Mutating an antibody Fv against a KaiB domain-containing protein

The target is a KaiB domain-containing protein from Bacteroidota: MDDSSDSSSTAKHKFLLFVSGMSVKSGRAIENLRLICDKYLTGNYEIEIIDISRDKEQAVIHQIIAIPTLIKTHPIPERIILGDLSDKEKVLRILNIS

The starting Fv, numbered sequentially along each chain, is: VH: QVQLQESGPGLVKPSETLSLTCTVSGFSVSRASWHWVRQAPGKGLEWLGVIDEDGRTTYNTPFTSRLTISVDTSKNQFSLKLSSVTAADTAVYYCARERFSYFDHWGQGTLVTVSS VL: EIVLTQSPDFQSVTPKEKVTITCRASQSVSWKLHWYQQKPDQSPKLLIKHALFLVSGIPSRFSGSGSGTDFTLTINSLEAEDAATYYCQQGYDKRTTFGQGTKLEIK

The two are predicted to dock like this:
């Protein structure tokens, strides 16, 4: 459900990216996600970045055990990728982005 | 469709208490952090404070002694009280929703003038 | 207290030109730096969240870059409707702050 909140559009792809502060892997994950979204999903994506060092409740709710972790919540089915998203070909395949 | 609307008196006398309410529709007030931000005429945005999902408040330092933010879950509202106002408190007052460190929804703003 | 300093305070710009606005934080705010547009007599409107990510529905001529202490909002090929005041906001600290604003006028 779009929580009635974030946009006037029905963005097709929605992501949660769990990071911890400014770690090297967290920074790589954020930048790699931006590059993928800008290149392949321009204008049709939403991303929330959750820093577990400051929002422990979200880590518990989503059972996050490794950092960084990307969760694609939409389109269904949900997909989860661990790591810094550096293998872009693998990321695109898992997320079913062409 | 989340909507926020400020309401309250537009004119407040010096030394009295400014009281505003933000009515939230389309979203539960208990599921986000709620902020007050103001803007004096011709000036920039000034953050006043927040009430979080647990009812905890944090206030901008200059306002700590004068500001109270509260929530009424039965009416789906949150409120601002700013005591001992002066002409310097004349501003447009905005309520805003925050869930992930940014303000994704804002009220239209209400001008409050402090004048004799 | 985390201070955000924008540059420039004001800029008059010809349509179709590229515009760059900077925001510098007095300490690292990680990637929790967000950009807003405010037109006269309107509420602020979120443009870019988490330094880098364009909000759905915002034109692709807007983009953001940076992390830590140095951030940039870029408008590629400015349009007349982009005349507004732009603010950065950090959400790293619970006591969130705004930059002082950058006013863009279209020639």

All structures and binding changes here are computational predictions, not laboratory measurements.

Round 1 combines heavy-chain F100K with light-chain F53L. F100 rests against target E48 and I50, while F53 nestles among target I30, R34, I47 and I49. Computed binding falls steeply, and no reliable pose emerges. Losing aromatic packing is the likely cause, though the two mutations cannot be separated.

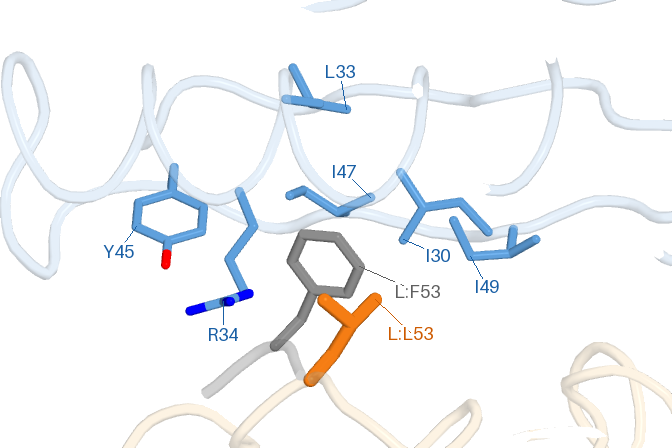
Light-chain F53L, with the old side chain in gray, the new in orange, and target residues including I30, R34, I47 and I49 in blue. Here and below, any dashes link polar atoms that lie close in one sampled model; the description keeps to bonds found in a majority of the models.

Round 2 returns to the starting design and changes that same light-chain ring alone, with F53R. The variant is a far poorer predicted binder and has no trustworthy pose. A flexible, charged side chain probably suits neither the target's isoleucines nor its positive R34.

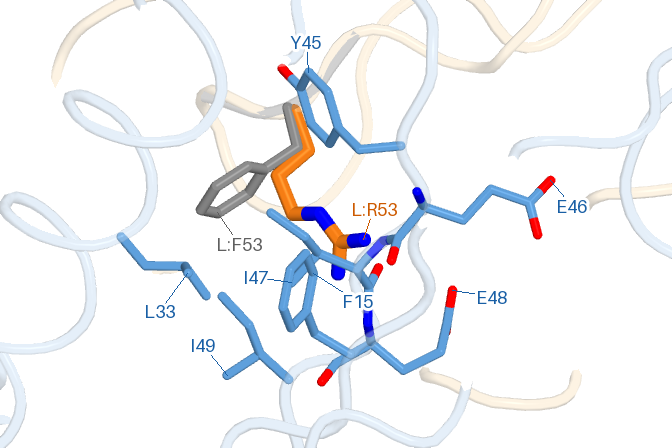
Light-chain F53R, laid onto the earlier pose near target L33, I47 and I49.

Round 3 pairs light-chain F53Q, at that isoleucine patch, with heavy-chain H105Y, whose histidine grazes target D6. This is predicted to be very harmful, so the starting design remains the incumbent. The pose is again uncertain. H105Y may contribute, but the common thread so far is the missing phenylalanine.

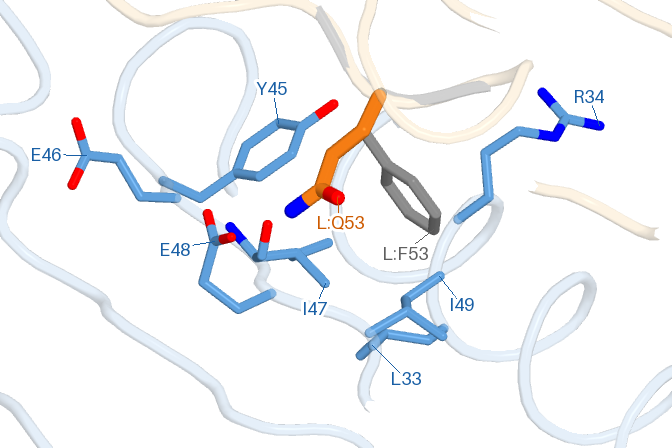
Light-chain F53Q, superimposed on the earlier pose beside target R34, I47 and I49.

Round 4 tries heavy-chain Y102H and light-chain T96W. Y102 lies against target E48 and hydrogen-bonds to it, whereas T96 has no persistent target contact. Computed binding goes up, and both mutations enter the incumbent. H102 keeps the hydrogen bond without the packing, and light-chain K49 now presses against target E48. W96 also stays off the target. The smaller histidine may make room around the glutamate, or the tryptophan may brace the loops.

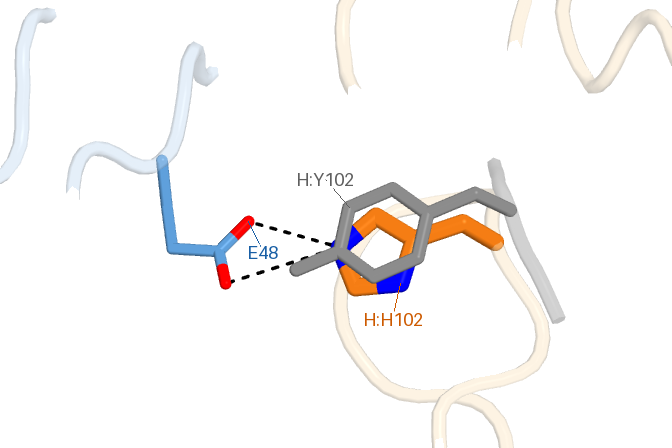
Heavy-chain Y102H beside target E48.

Round 5 makes two heavy-chain mutations, D54S and F100Y. In the incumbent, D54 sits near the like charge of target E57, and F100 covers target L16, E48 and I50. The result is a better predicted binder and becomes the incumbent. S54 makes no lasting contact, Y100 keeps the ring's partners, and heavy-chain F27 leaves target D3. Relief of repulsion is plausible, although the added hydroxyl could also matter.

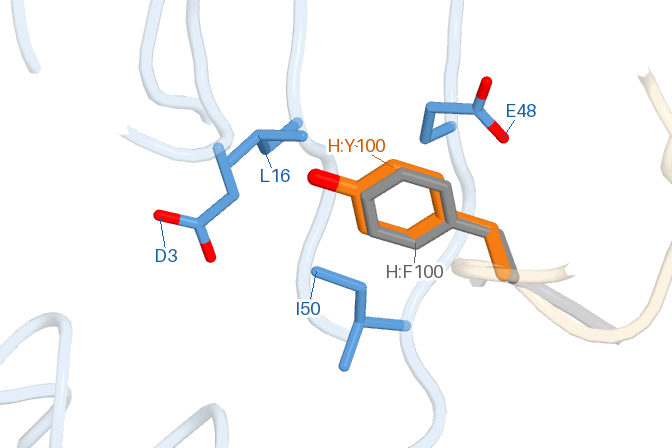
Heavy-chain F100Y with target D3, L16, E48 and I50.

Round 6 introduces heavy-chain G26S at a CDR-H1 position with no regular target partner. Computed binding is essentially unchanged, and the incumbent stays. The serine finds no partner either, which probably explains the indifference.

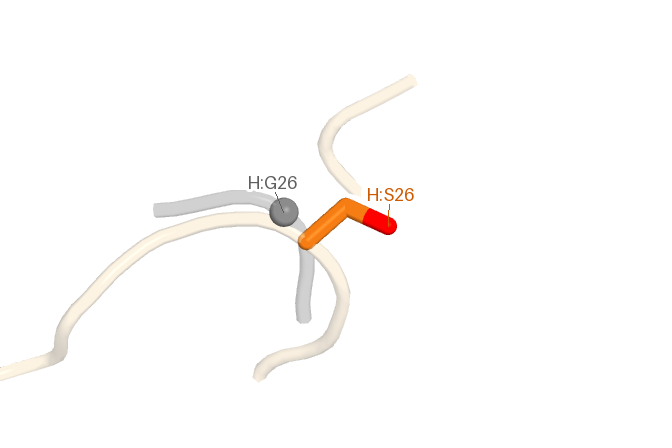
Heavy-chain G26S, with no target residue near enough to draw.

In round 7, heavy-chain R31F accompanies light-chain L52Q. R31 only brushes target M1, while L52 leans on target R34. The pair is predicted to be severely harmful and is dropped. With no dependable pose, the contacts cannot say which mutation is responsible or why.

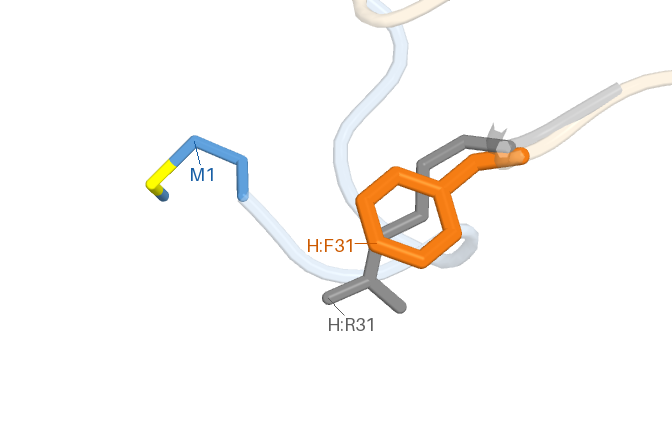
Heavy-chain R31F, placed on the earlier pose near target M1.

Round 8 tests heavy-chain R99N and light-chain Y92D. R99 forms a salt bridge with target D6, and Y92 lies along target R54 with a backbone hydrogen bond to it. Computed binding goes down, and neither is kept. N99 now hydrogen-bonds to target E48, D92 forms a salt bridge with target R54, and light-chain S30 trades target M22 for D51. These gains apparently do not repay the loss of the D6 charge pair, the tyrosine ring, or both.

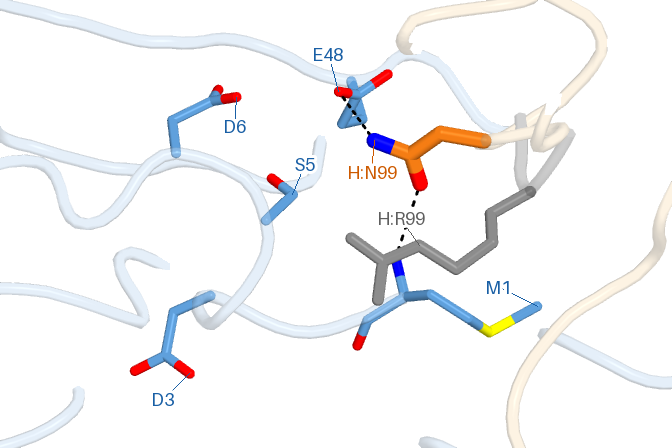
Heavy-chain R99N among target D3, S5, D6 and E48.

Round 9 brings heavy-chain G26K, at the glycine without a partner, and light-chain L52E, at the leucine against target R34. This makes a much poorer predicted binder, leaving the incumbent in place. E52 does form a salt bridge with R34, and K26 skims target M1, but light-chain S30 and S56 lose target M22 and E46, respectively. A carboxylate beside the hydrophobic patch may cost more in desolvation than its bridge returns, though the lysine could share the blame.

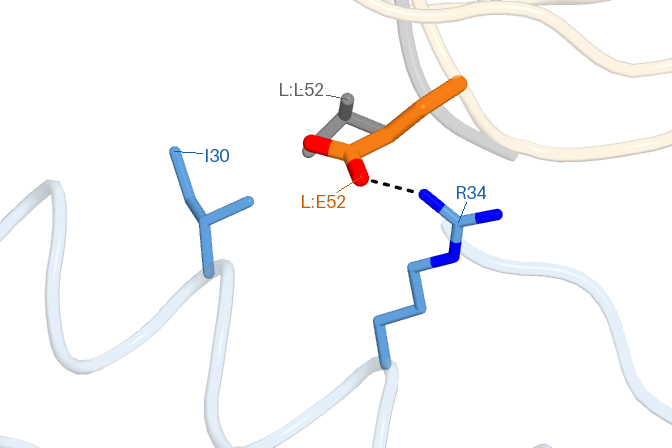
Light-chain L52E next to target I30 and R34.

Round 10 combines heavy-chain R97S with light-chain S28T. R97 is salt-bridged to target D6, and S28 just reaches target M22. The pair is predicted to be harmless but no improvement, and is not carried forward. S97 loses the bridge and T28 remains marginal, while light-chain D93 gains a bridge to target R54. That may compensate, or heavy-chain R99 may be enough for D6.

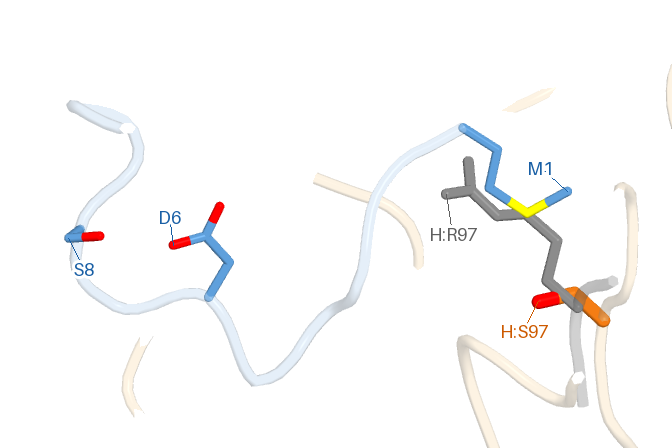
Heavy-chain R97S with target M1, D6 and S8.

Round 11 is light-chain K32I alone, replacing a lysine that hydrogen-bonds to the backbone of target I49. Computed binding rises, giving a new incumbent. I32 itself hardly meets target D51, but its light-chain neighbours engage: S30 hydrogen-bonds to D51, G91 makes a backbone hydrogen bond with target R54, and K94 settles against R54. Light-chain S56 lets go of target E46. Removing a long, charged side chain probably lets CDR-L1 and CDR-L3 seat more closely.

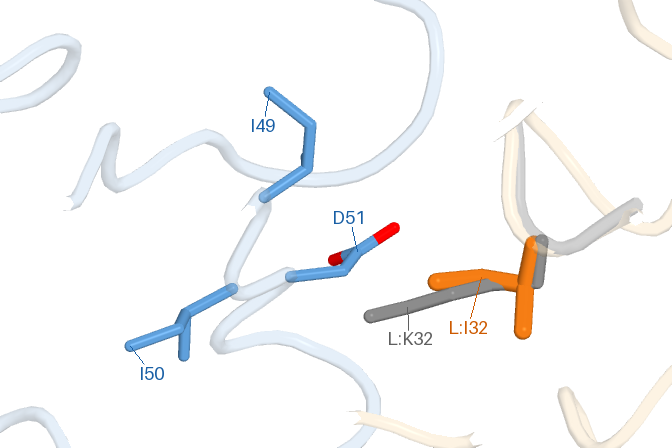
Light-chain K32I alongside target I49, I50 and D51.

Round 12 applies light-chain I32R and F53I, changing the isoleucine at the edge of target D51 and the ring in the hydrophobic patch. They are predicted to be harmful and are discarded. The pose shifts, with R32 reaching target R54 and D55 as light-chain G91 and K94 lose contacts there. I53 retains target R34 and I47 but loses I30 and I49, suggesting that hydrophobicity without the ring's breadth is insufficient, although R32 confounds the comparison.

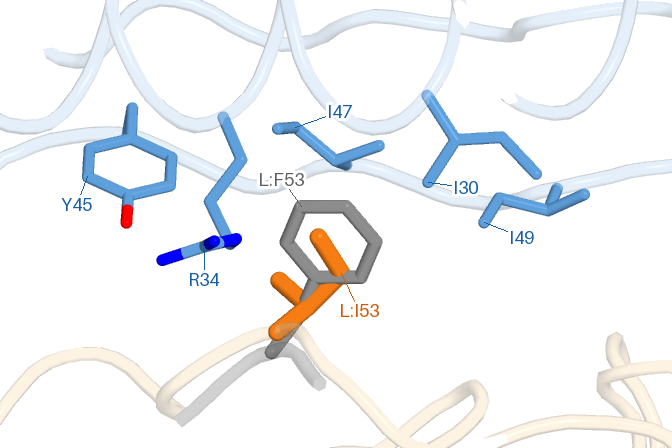
Light-chain F53I facing target I30, R34, I47 and I49.

Round 13 makes two reversions, heavy-chain H102Y and light-chain I32K. H102 hydrogen-bonds to target E48, and I32 lightly touches target D51. Computed binding declines, so the incumbent holds. Y102 regains its packing on E48 and K32 its bond to the target I49 backbone, but light-chain S30 and G91 lose their hydrogen bonds. This mirrors round 11 and fits the idea that the lysine hinders its neighbours, without isolating the tyrosine's effect.

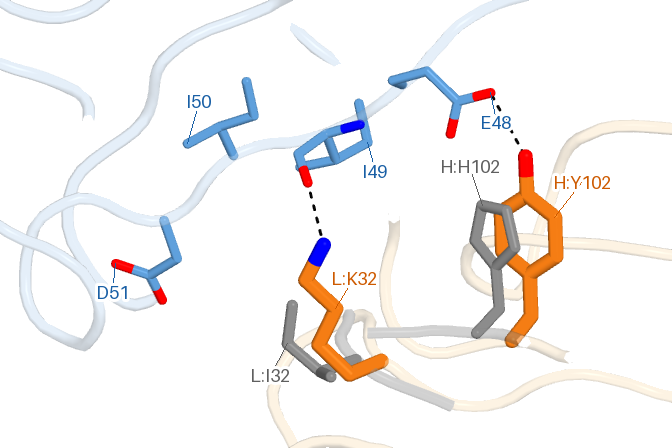
Heavy-chain H102Y and light-chain I32K along target E48, I49, I50 and D51.

Round 14 couples heavy-chain G26P with light-chain L52Q. By now G26 grazes target S5, and L52 only brushes target I30 and R34. Computed binding holds level, and the incumbent is retained. P26 has no stable contact, while Q52 rests on R34 and hydrogen-bonds to it. Tolerance of glutamine here points to heavy-chain R31F as the trouble in round 7, although the background has since changed.

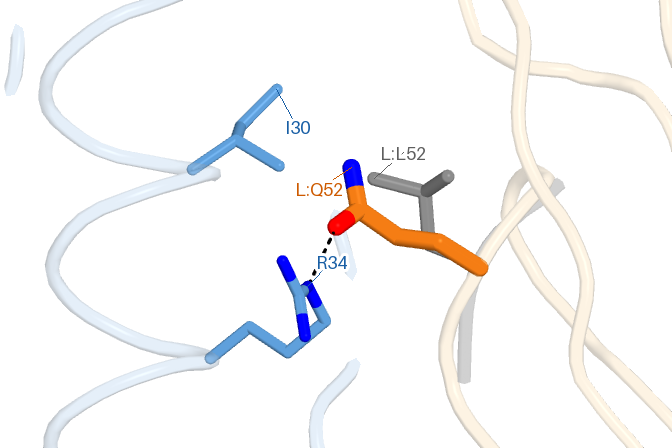
Light-chain L52Q near target I30 and R34.

Round 15 tries light-chain H50R. The histidine fits against target E48 and I49, hydrogen-bonding to the former and to the backbone of the latter. Computed binding drops sharply, and the mutation is rejected. No convincing pose remains. Despite the nearby glutamate, arginine is probably too long to reproduce this close geometry.

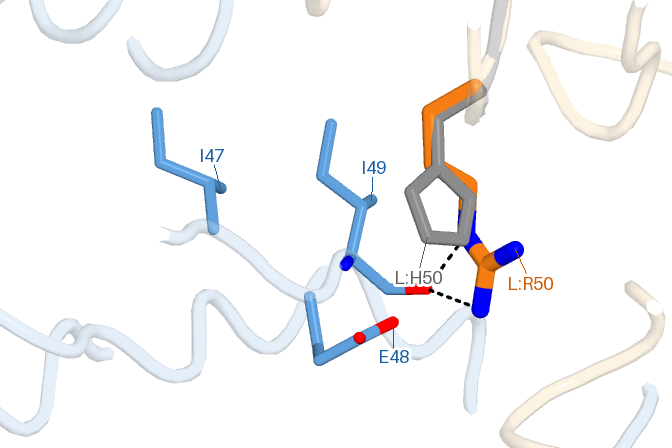
Light-chain H50R with target I47, E48 and I49.

The best design is the round 11 incumbent, a far better predicted binder than the start. It carries heavy-chain D54S, F100Y and Y102H with light-chain K32I and T96W: VH: QVQLQESGPGLVKPSETLSLTCTVSGFSVSRASWHWVRQAPGKGLEWLGVIDESGRTTYNTPFTSRLTISVDTSKNQFSLKLSSVTAADTAVYYCARERYSHFDHWGQGTLVTVSS VL: EIVLTQSPDFQSVTPKEKVTITCRASQSVSWILHWYQQKPDQSPKLLIKHALFLVSGIPSRFSGSGSGTDFTLTINSLEAEDAATYYCQQGYDKRWTFGQGTKLEIK

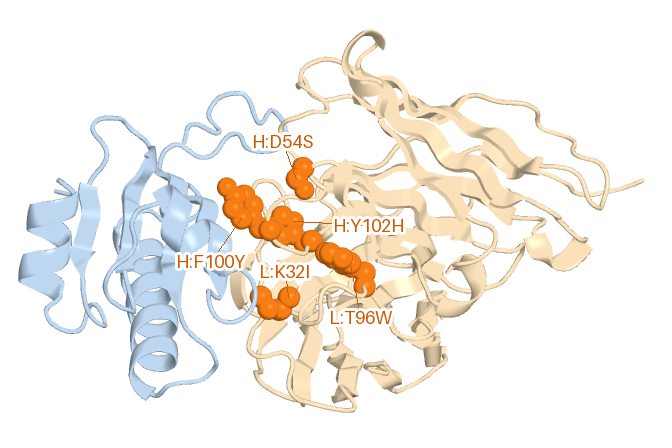
The final complex, with the target pale blue, the binder pale orange and the mutated side chains as orange spheres.

The predictions favor a binder that fits closely along target I47 to I50. On the light chain, that means phenylalanine at 53 over the isoleucine patch and a compact, hydrogen-bonding histidine at 50. Light-chain W31 covers target M22 and I30, and light-chain K49 pairs with target E46 and E48, though neither is varied here. On the heavy chain, the favored arrangement has an aromatic ring at 100, histidine at 102 facing target E48, a neutral residue at 54, and arginine at 99 for target D6, with R97 apparently dispensable.

At light-chain 32 the predictions prefer isoleucine to lysine, seemingly because nearby residues can then engage target D51 and R54. They argue against replacing light-chain F53 or putting arginine at light-chain 50. Less certainly, since these mutations come in pairs, they also disfavor acids at light-chain 52 and 92 and phenylalanine at heavy-chain 31. A new salt bridge is not enough to ensure higher computed binding when the surrounding fit suffers.